Engineer: The target is a transposase IS200-like domain-containing protein from Sutterella: MKDYDKRRHSVTKLCVHLVFTTKYRRKVMTPNILEEVRSLLTETAEKMGCTPMEVNGEADHVHVLLAFPPSLSVSSIVNALKTVSSRMIRSKYPNILHGGRTGLFWSRSYFAATAGGVTLDVLKQYVENQGTD

The starting minibinder is: QIEIKVGNFTFKFVDDDDDNGKKKKYEIKILKSKRIEKNGLYIYTFKVAFKDDDDEEPFVFEIVFFEKIQ

Predicted starting complex, target first:
């Protein structure tokens, strides 16, 4: 049944909506910085084996929609996304927090919304069908 | 942390931002929910409001889920 297994190549992944806010909701992400943050989040998620479906934001927050394998916890995904993006942005823009004593870029809290039974195939079908509407 | 369930959907706010067990007040509300059918899917849209003690205005955003029609 080797060909049958390839037909079932649709890997079941879980989906999560994540929202991160900057510490104290500081409006520190200019359009250029936000674009760099979006790229870092996307790349980090892909390296972890996630599939970023939507990565958007404003000056004080980002909204990330991911499909992720069941082997990853949401908390581990959040930790990696925040750590890599914060480190890289603060290295490139060392004054972004302008005298901030704590040095935190992101709030340590986050919002997450999940759904049971949502798969990558269903998510892909939704994205493909939006153009016909 | 705060958790709300609507059917198969879980809405969660995880707060690691406390200071030595000092509590912060958080509000999460589902302002609107909608389900439509399209292309063999149920599509759920939720409008969510989040506010902590430090915010003057609620942070409002929309999220979308979908479910296969049997």
């Amino acid at each position: 049944m080797k060909d049958y297994d390839k037909r079932r190549h649709s890997v079941t992944k879980l989906c999560v909506h994540l929202v991160f806010t900057t510490k104290y909701r500081r409006k520190v992400m200019t359009p250029n910085i936000l674009e760099e943050v979006r790229s870092l989040l996307t790349e980090t998620a892909e390296k972890m084996g996630c599939t970023p479906m939507e990565v958007n934001g404003e000056a004080d927050h980002v909204h990330v929609l991911l499909a992720f394998p069941p082997s990853l916890s949401v908390s581990s995904i959040v930790n990696a996304l925040k750590t890599v993006s914060s480190r890289m942005i603060r290295s490139k823009y060392p004054n972004i927090l302008h005298g901030g004593r704590t040095g935190l870029f992101w709030s340590r809290s986050y919002f997450a919304a999940t759904a049971g039974g949502v798969t990558l195939d269903v998510l892909k079908q939704y994205v493909e069908n939006q153009g016909t509407d | 942390q705060i958790e709300i369930k609507v059917g198969n959907f879980t809405f969660k706010f995880v707060d690691d931002d406390d200071d030595n067990g000092k509590k912060k007040k958080y509000e999460i509300k589902i302002l609107k929910s909608k389900r439509i059918e399209k292309n063999g899917l149920y599509i759920y849209t939720f409008k969510v409001a989040f506010k902590d003690d430090d915010d003057e205005e609620p942070f409002v955003f929309e999220i979308v889920f979908f479910e296969k029609i049997q």

Analyst: All structures and binding outcomes here are computed predictions, untested by experiment.

Engineer: Binder F59 touches target V19, R25 and H61, and binder F61 touches target V19 and F111. With F59→Y and F61→W, would you predict a stronger or weaker binder?

Analyst: Neither; comparable to before. The pose shifts, Y59 hydrogen-bonds to R25 but leaves V19 and H61, and W61 keeps the same partners. Gains and losses may cancel. The starting design remains the baseline.

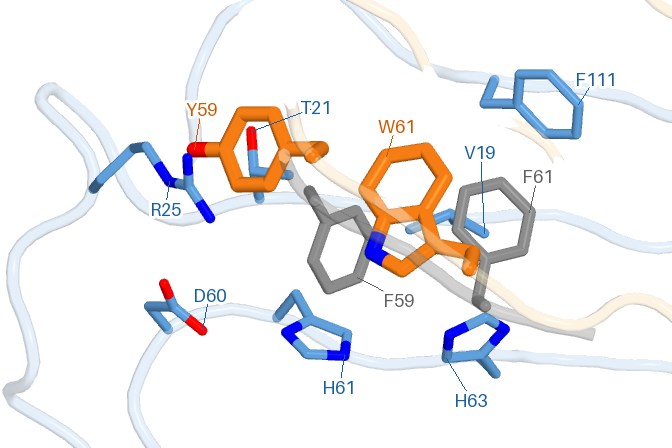
F59→Y and F61→W near target V19, R25, H61 and F111, with old side chains gray, new ones orange and target residues blue. Dashes in these pictures mark polar contacts in a single prediction; the description keeps to bonds found in a majority of the models.

Engineer: Binder K38 forms a salt bridge with target D133, while F66 rests against target V122, L123 and Y126. Do K38→R and F66→W improve predicted binding?

Analyst: No, they're roughly neutral. The bridge disappears and W66 retains only V122, suggesting the lost contacts contribute little.

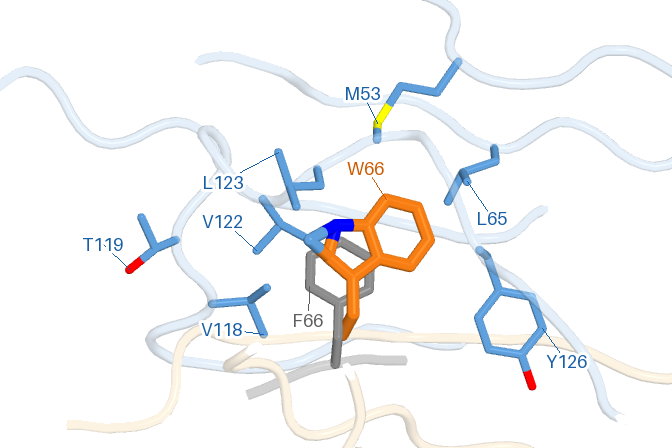
F66→W beside target V122, L123 and Y126.

Engineer: Is K38→R alone, replacing that partner of target D133, expected to enhance or reduce affinity?

Analyst: It's expected to do neither. R38 finds no stable partner, so the bridge seems dispensable.

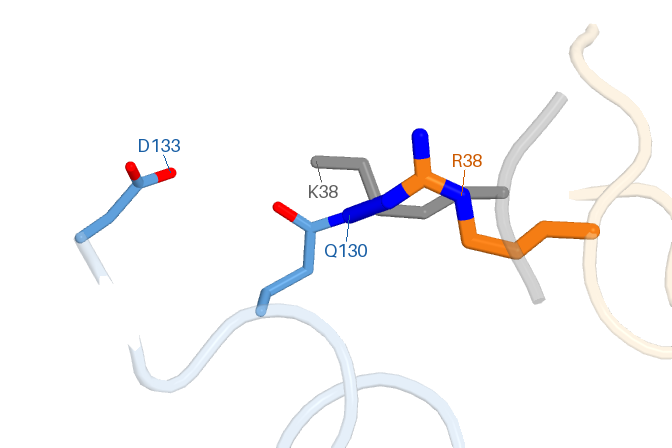
K38→R near target Q130 and D133.

Engineer: F50, on the binder's fourth strand, has no lasting contact with the target. True or false: F50→I weakens predicted binding.

Analyst: False, predicted binding strengthens, and this mutant becomes the baseline. I50 meets target F111, although binder D55 loses its bridge to target R25. Isoleucine suits strands and may complete the hydrophobic cluster around F111. Binder K24 also parts from target K23, possibly easing repulsion.

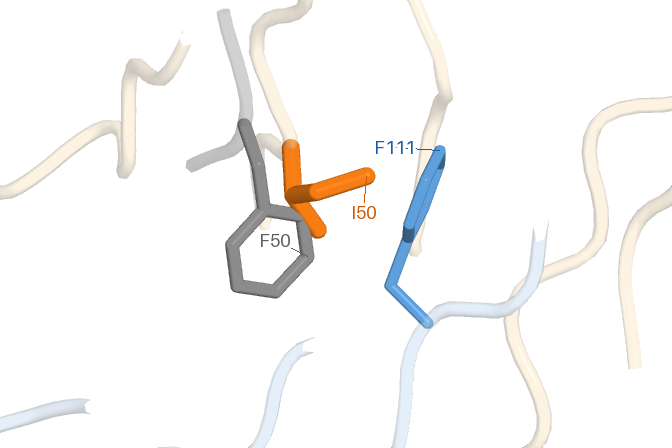
F50→I beside target F111.

Engineer: Binder F9 lies against target A115, and E62 grazes target H63. Is a mutant with F9→T and E62→H predicted to gain or lose affinity?

Analyst: It's predicted to lose a great deal. T9 still touches A115, and H62 makes a backbone hydrogen bond to H63. Threonine may bury less surface, but neither substitution is isolated.

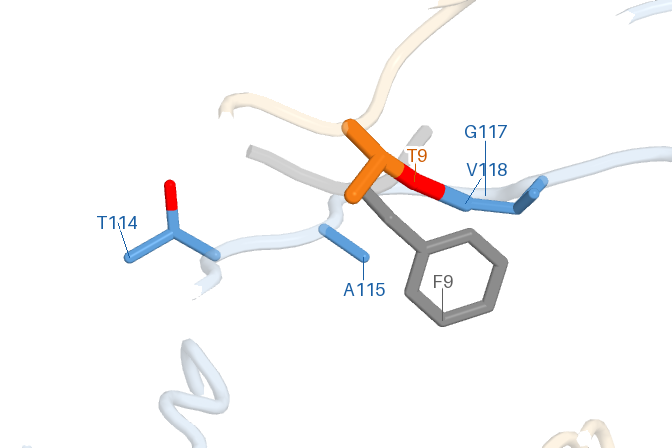
F9→T near target T114 and A115, with the old binder overlaid on the new pose.

Engineer: Binder F11 contacts target F111 and A113, and D15 skims target S109. With F11→I and D15→Q, would you predict stronger or weaker binding?

Analyst: The prediction is much weaker. I11 keeps A113 but loses F111, while Q15 remains marginal. Losing the ring may outweigh new hydrogen bonds elsewhere to target N129.

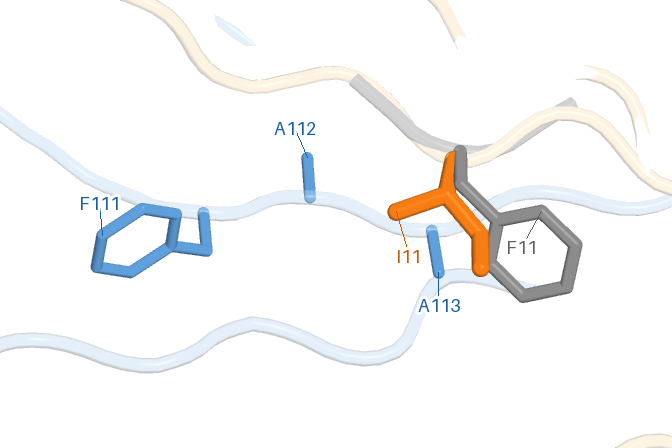
F11→I beside target F111, A112 and A113.

Engineer: Binder F9 touches target A115, E57 makes a backbone hydrogen bond to target R25, and F65 nestles among target H17, A113, T114 and A115. Do F9→Y, E57→D and F65→Y improve predicted binding?

Analyst: No, they make it far worse. Those contacts persist, and Y65 adds hydrogen bonds to the target backbone, so the contacts don't explain it. Burying hydroxyl groups could be costly.

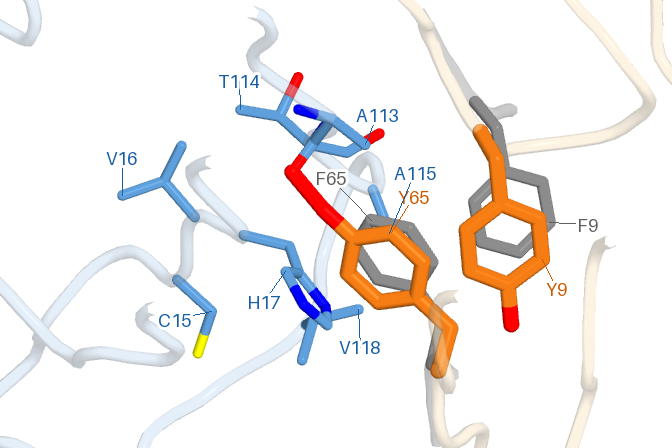
F65→Y and F9→Y near target H17, A113, T114 and A115.

Engineer: Binder F59 contacts target V19, T21, R25 and H61, E62 brushes target H63, and F66 meets target Y126. Are F59→A, E62→Q and F66→I expected to enhance or reduce affinity?

Analyst: Neither is expected. A59 and Q62 hardly reach the target, while I66 touches target L123 and Y126. Binder D54 gains target K23 and Y24, perhaps compensating.

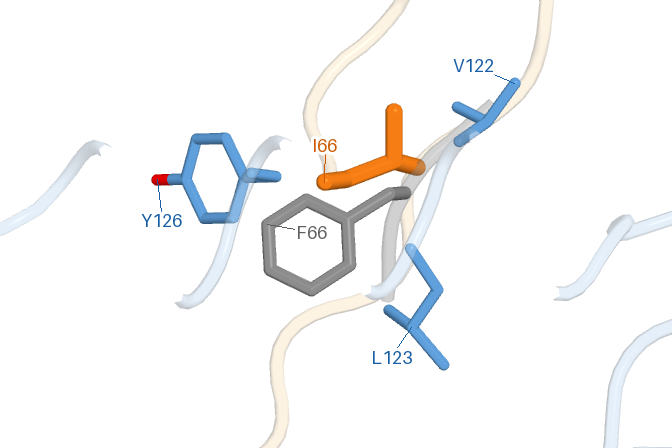
F66→I beside target V122, L123 and Y126.

Engineer: Binder F13 lies along target S109, Y110 and F111. True or false: F13→Q weakens predicted binding.

Analyst: False; it barely shifts. Q13 retains F111 and hydrogen-bonds to S109, so a ring seems unnecessary here.

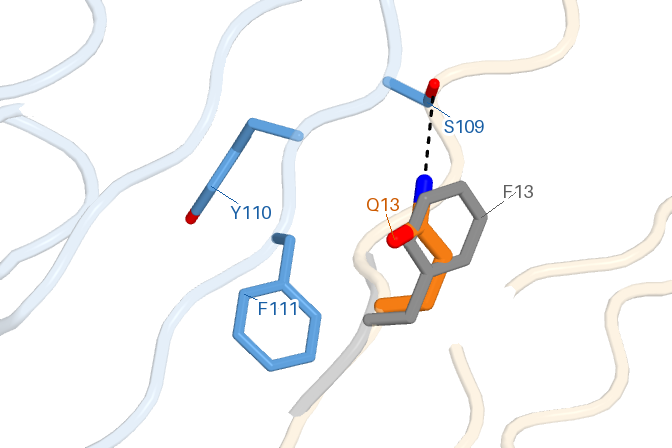
F13→Q beside target S109, Y110 and F111.

Engineer: Binder F11 sits against target F111 and A113, and V64 makes a backbone hydrogen bond to target H17. Are F11→L and V64→D likely to raise or lower the predicted affinity?

Analyst: They're predicted to lower it sharply. L11 keeps both partners, but D64 loses the bond. Aspartate may unsettle its strand, or leucine may fit less well than the ring.

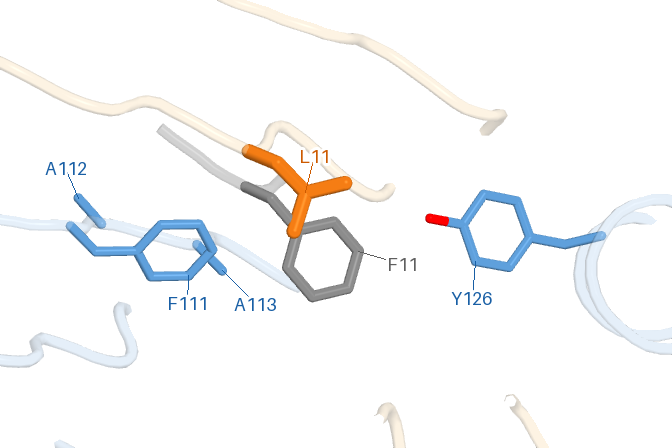
F11→L near target F111 and A113, with the old binder overlaid on the new pose.

Engineer: Binder N8 lightly touches target T114 through G116, F65 fills the site by target H17 and A113 through A115, and F66 meets target Y126. Would you predict stronger or weaker binding with N8→E, F65→I and F66→L?

Analyst: Far weaker, as modelled. E8 stays peripheral and L66 touches target V122 and Y126, but I65 scarcely reaches its site, and binder I63 loses H17. The missing ring at 65 is a plausible cause.

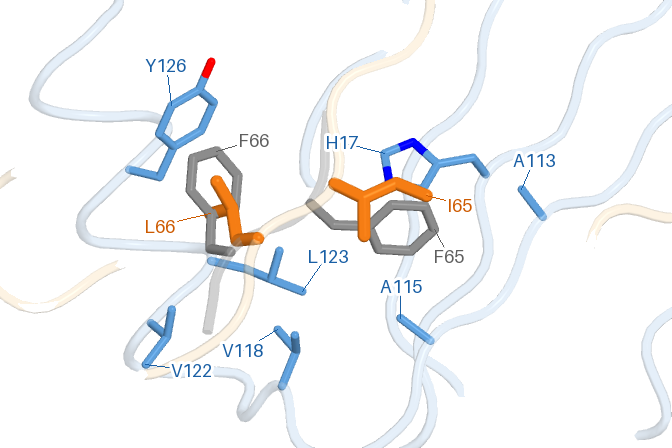
F65→I and F66→L near target H17, A113, V122 and Y126.

Engineer: Binder I63 contacts target H17 and F111. Does I63→V improve predicted binding?

Analyst: No, it's about neutral. Valine keeps both contacts, so the extra carbon appears optional.

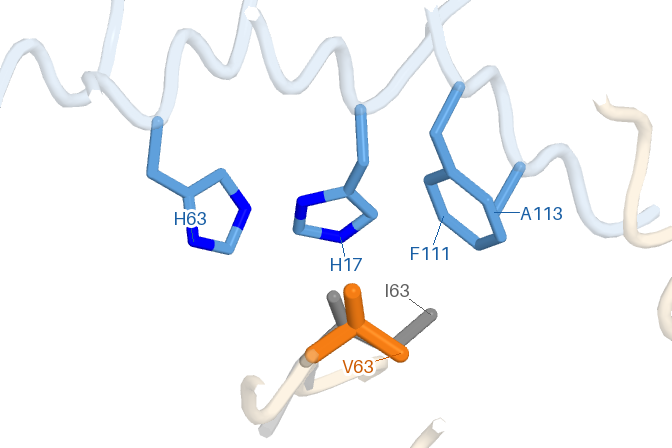
I63→V beside target H17 and F111.

Engineer: Binder V48 touches target F111, P58 grazes target R25, and F59 covers target V19, T21, R25 and H61. Are V48→E, P58→Y and F59→N expected to enhance or reduce affinity?

Analyst: They're expected to reduce it greatly. No reliable bound arrangement emerges, so the new contacts are unknown. A charge in the hydrophobic cluster around F111 is one suspect.

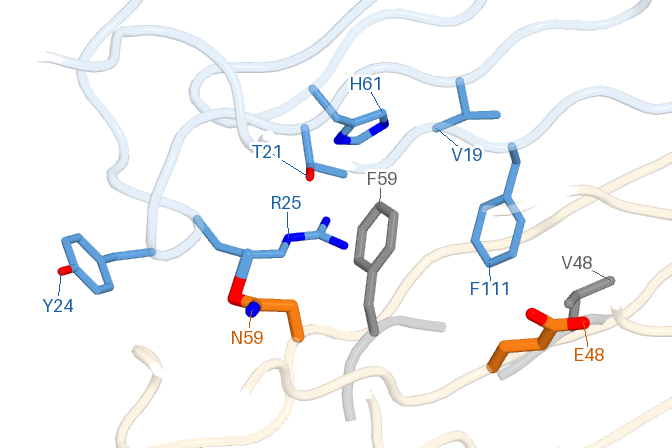
F59→N and V48→E near target V19, R25, H61 and F111.

Engineer: Binder F13 spans target S109 through F111, and F59 has those same four partners. True or false: F13→L with F59→Y weakens predicted binding.

Analyst: False, predicted binding strengthens, and both join F50→I in the baseline. L13 keeps Y110 and F111, and Y59 hydrogen-bonds to target H61. Binder D52 gains hydrogen bonds to target S107 and S109, perhaps because leucine leaves room. Either substitution could be responsible.

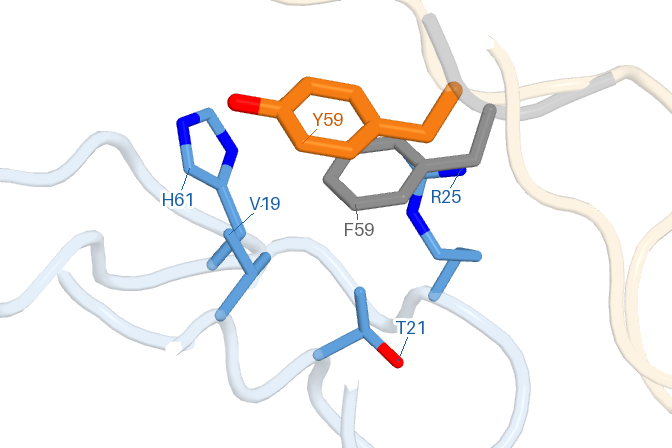
F59→Y beside target V19, T21, R25 and H61.

Engineer: Binder D16 forms a salt bridge with target K82 and touches target R108 and Y110. Binder K24 sits near the like-charged R108, and Y59 contacts target V19, R25 and H61. Are D16→E, K24→L and Y59→L likely to raise or lower the predicted affinity?

Analyst: They're predicted to raise it, and all three enter the baseline. E16 keeps the bridge and adds packing against K82, L24 rests on R108, and binder D15 gains a bridge to R108. L59 loses V19 and the hydrogen bond to H61. Better charge matching around R108 may explain the gain.

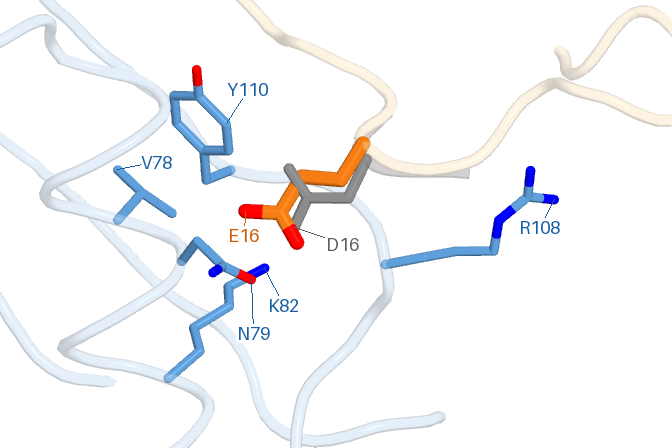
D16→E near target K82, R108 and Y110.

Engineer: Binder F9 touches target A115, T10 pairs backbones with target T114, and K68 brushes target V122. With F9→E, T10→S and K68→A, would you predict stronger or weaker binding?

Analyst: Much weaker binding is predicted. None of the three holds a contact, binder N8 and F11 lose theirs, and the pose shifts toward target L123, K124 and V127. Charge at position 9 may disrupt the strand pairing.

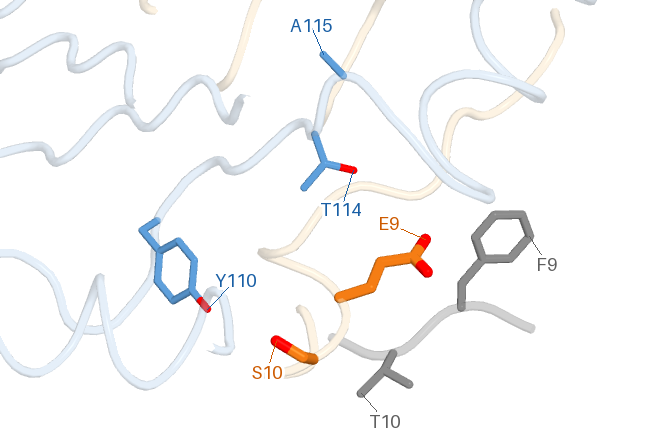
T10→S and F9→E near target Y110, T114 and A115.

Engineer: Binder V14 pairs with target Y110, D54 bridges to target K23 and touches target Y24, and V64 hydrogen-bonds to target H17. Are V14→M, D54→W and V64→I expected to enhance or reduce affinity?

Analyst: They're expected to reduce it. The backbone bonds survive, and W54 leans on K23 and Y24 without the salt bridge. That loss may matter, as may methionine's weaker preference for strands.

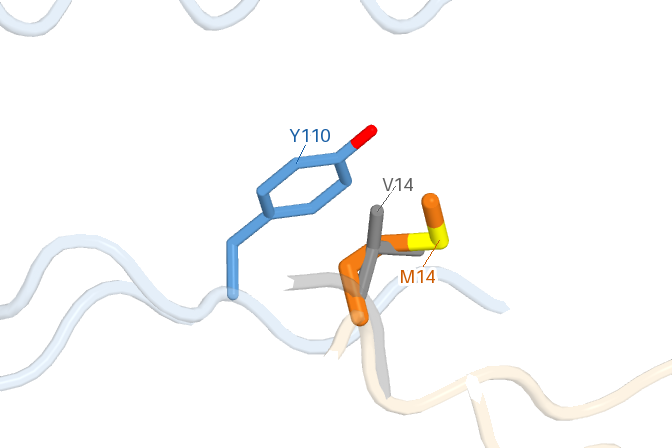
V14→M beside target Y110.

Engineer: Which design is best overall?

Analyst: The one carrying F13→L, D16→E, K24→L, F50→I and F59→L. Its modelled interface is confident, and it is predicted to bind far better than the start: QIEIKVGNFTFKLVDEDDDNGKKLKYEIKILKSKRIEKNGLYIYTFKVAIKDDDDEEPLVFEIVFFEKIQ

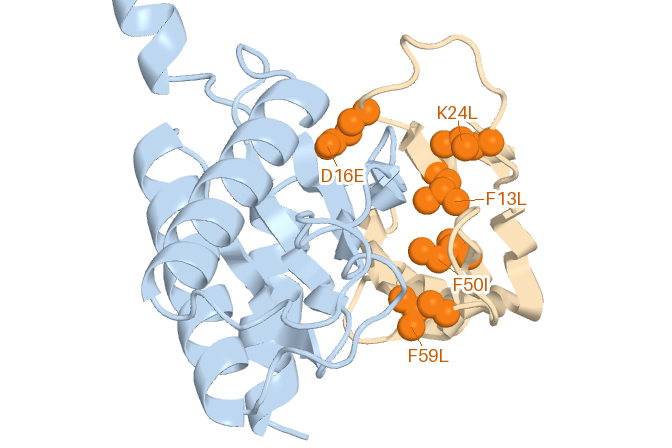
The final complex, with the target pale blue, the binder pale orange and side chains changed from the start as orange spheres.

Engineer: What does this target want from a binder?

Analyst: The predictions favor a strand that pairs binder positions 10, 12 and 14 with target T114, A112 and Y110. They favor hydrophobic side chains around target F111, supplied by binder F11, L13, V48, I50, F61 and I63. Phenylalanines at binder 9, 11 and 65 look worth keeping, though that evidence comes from combined substitutions.

At the edges, they favor acidic binder residues at 15, 16 and 54, facing target R108, K82 and K23, and an uncharged residue at binder 24. Binder positions 13, 38, 59 and 66 tolerate some variety. The predictions argue against charges at binder 9, 48 or 64, and against shrinking or adding hydroxyls to the rings beside target A113 through A115.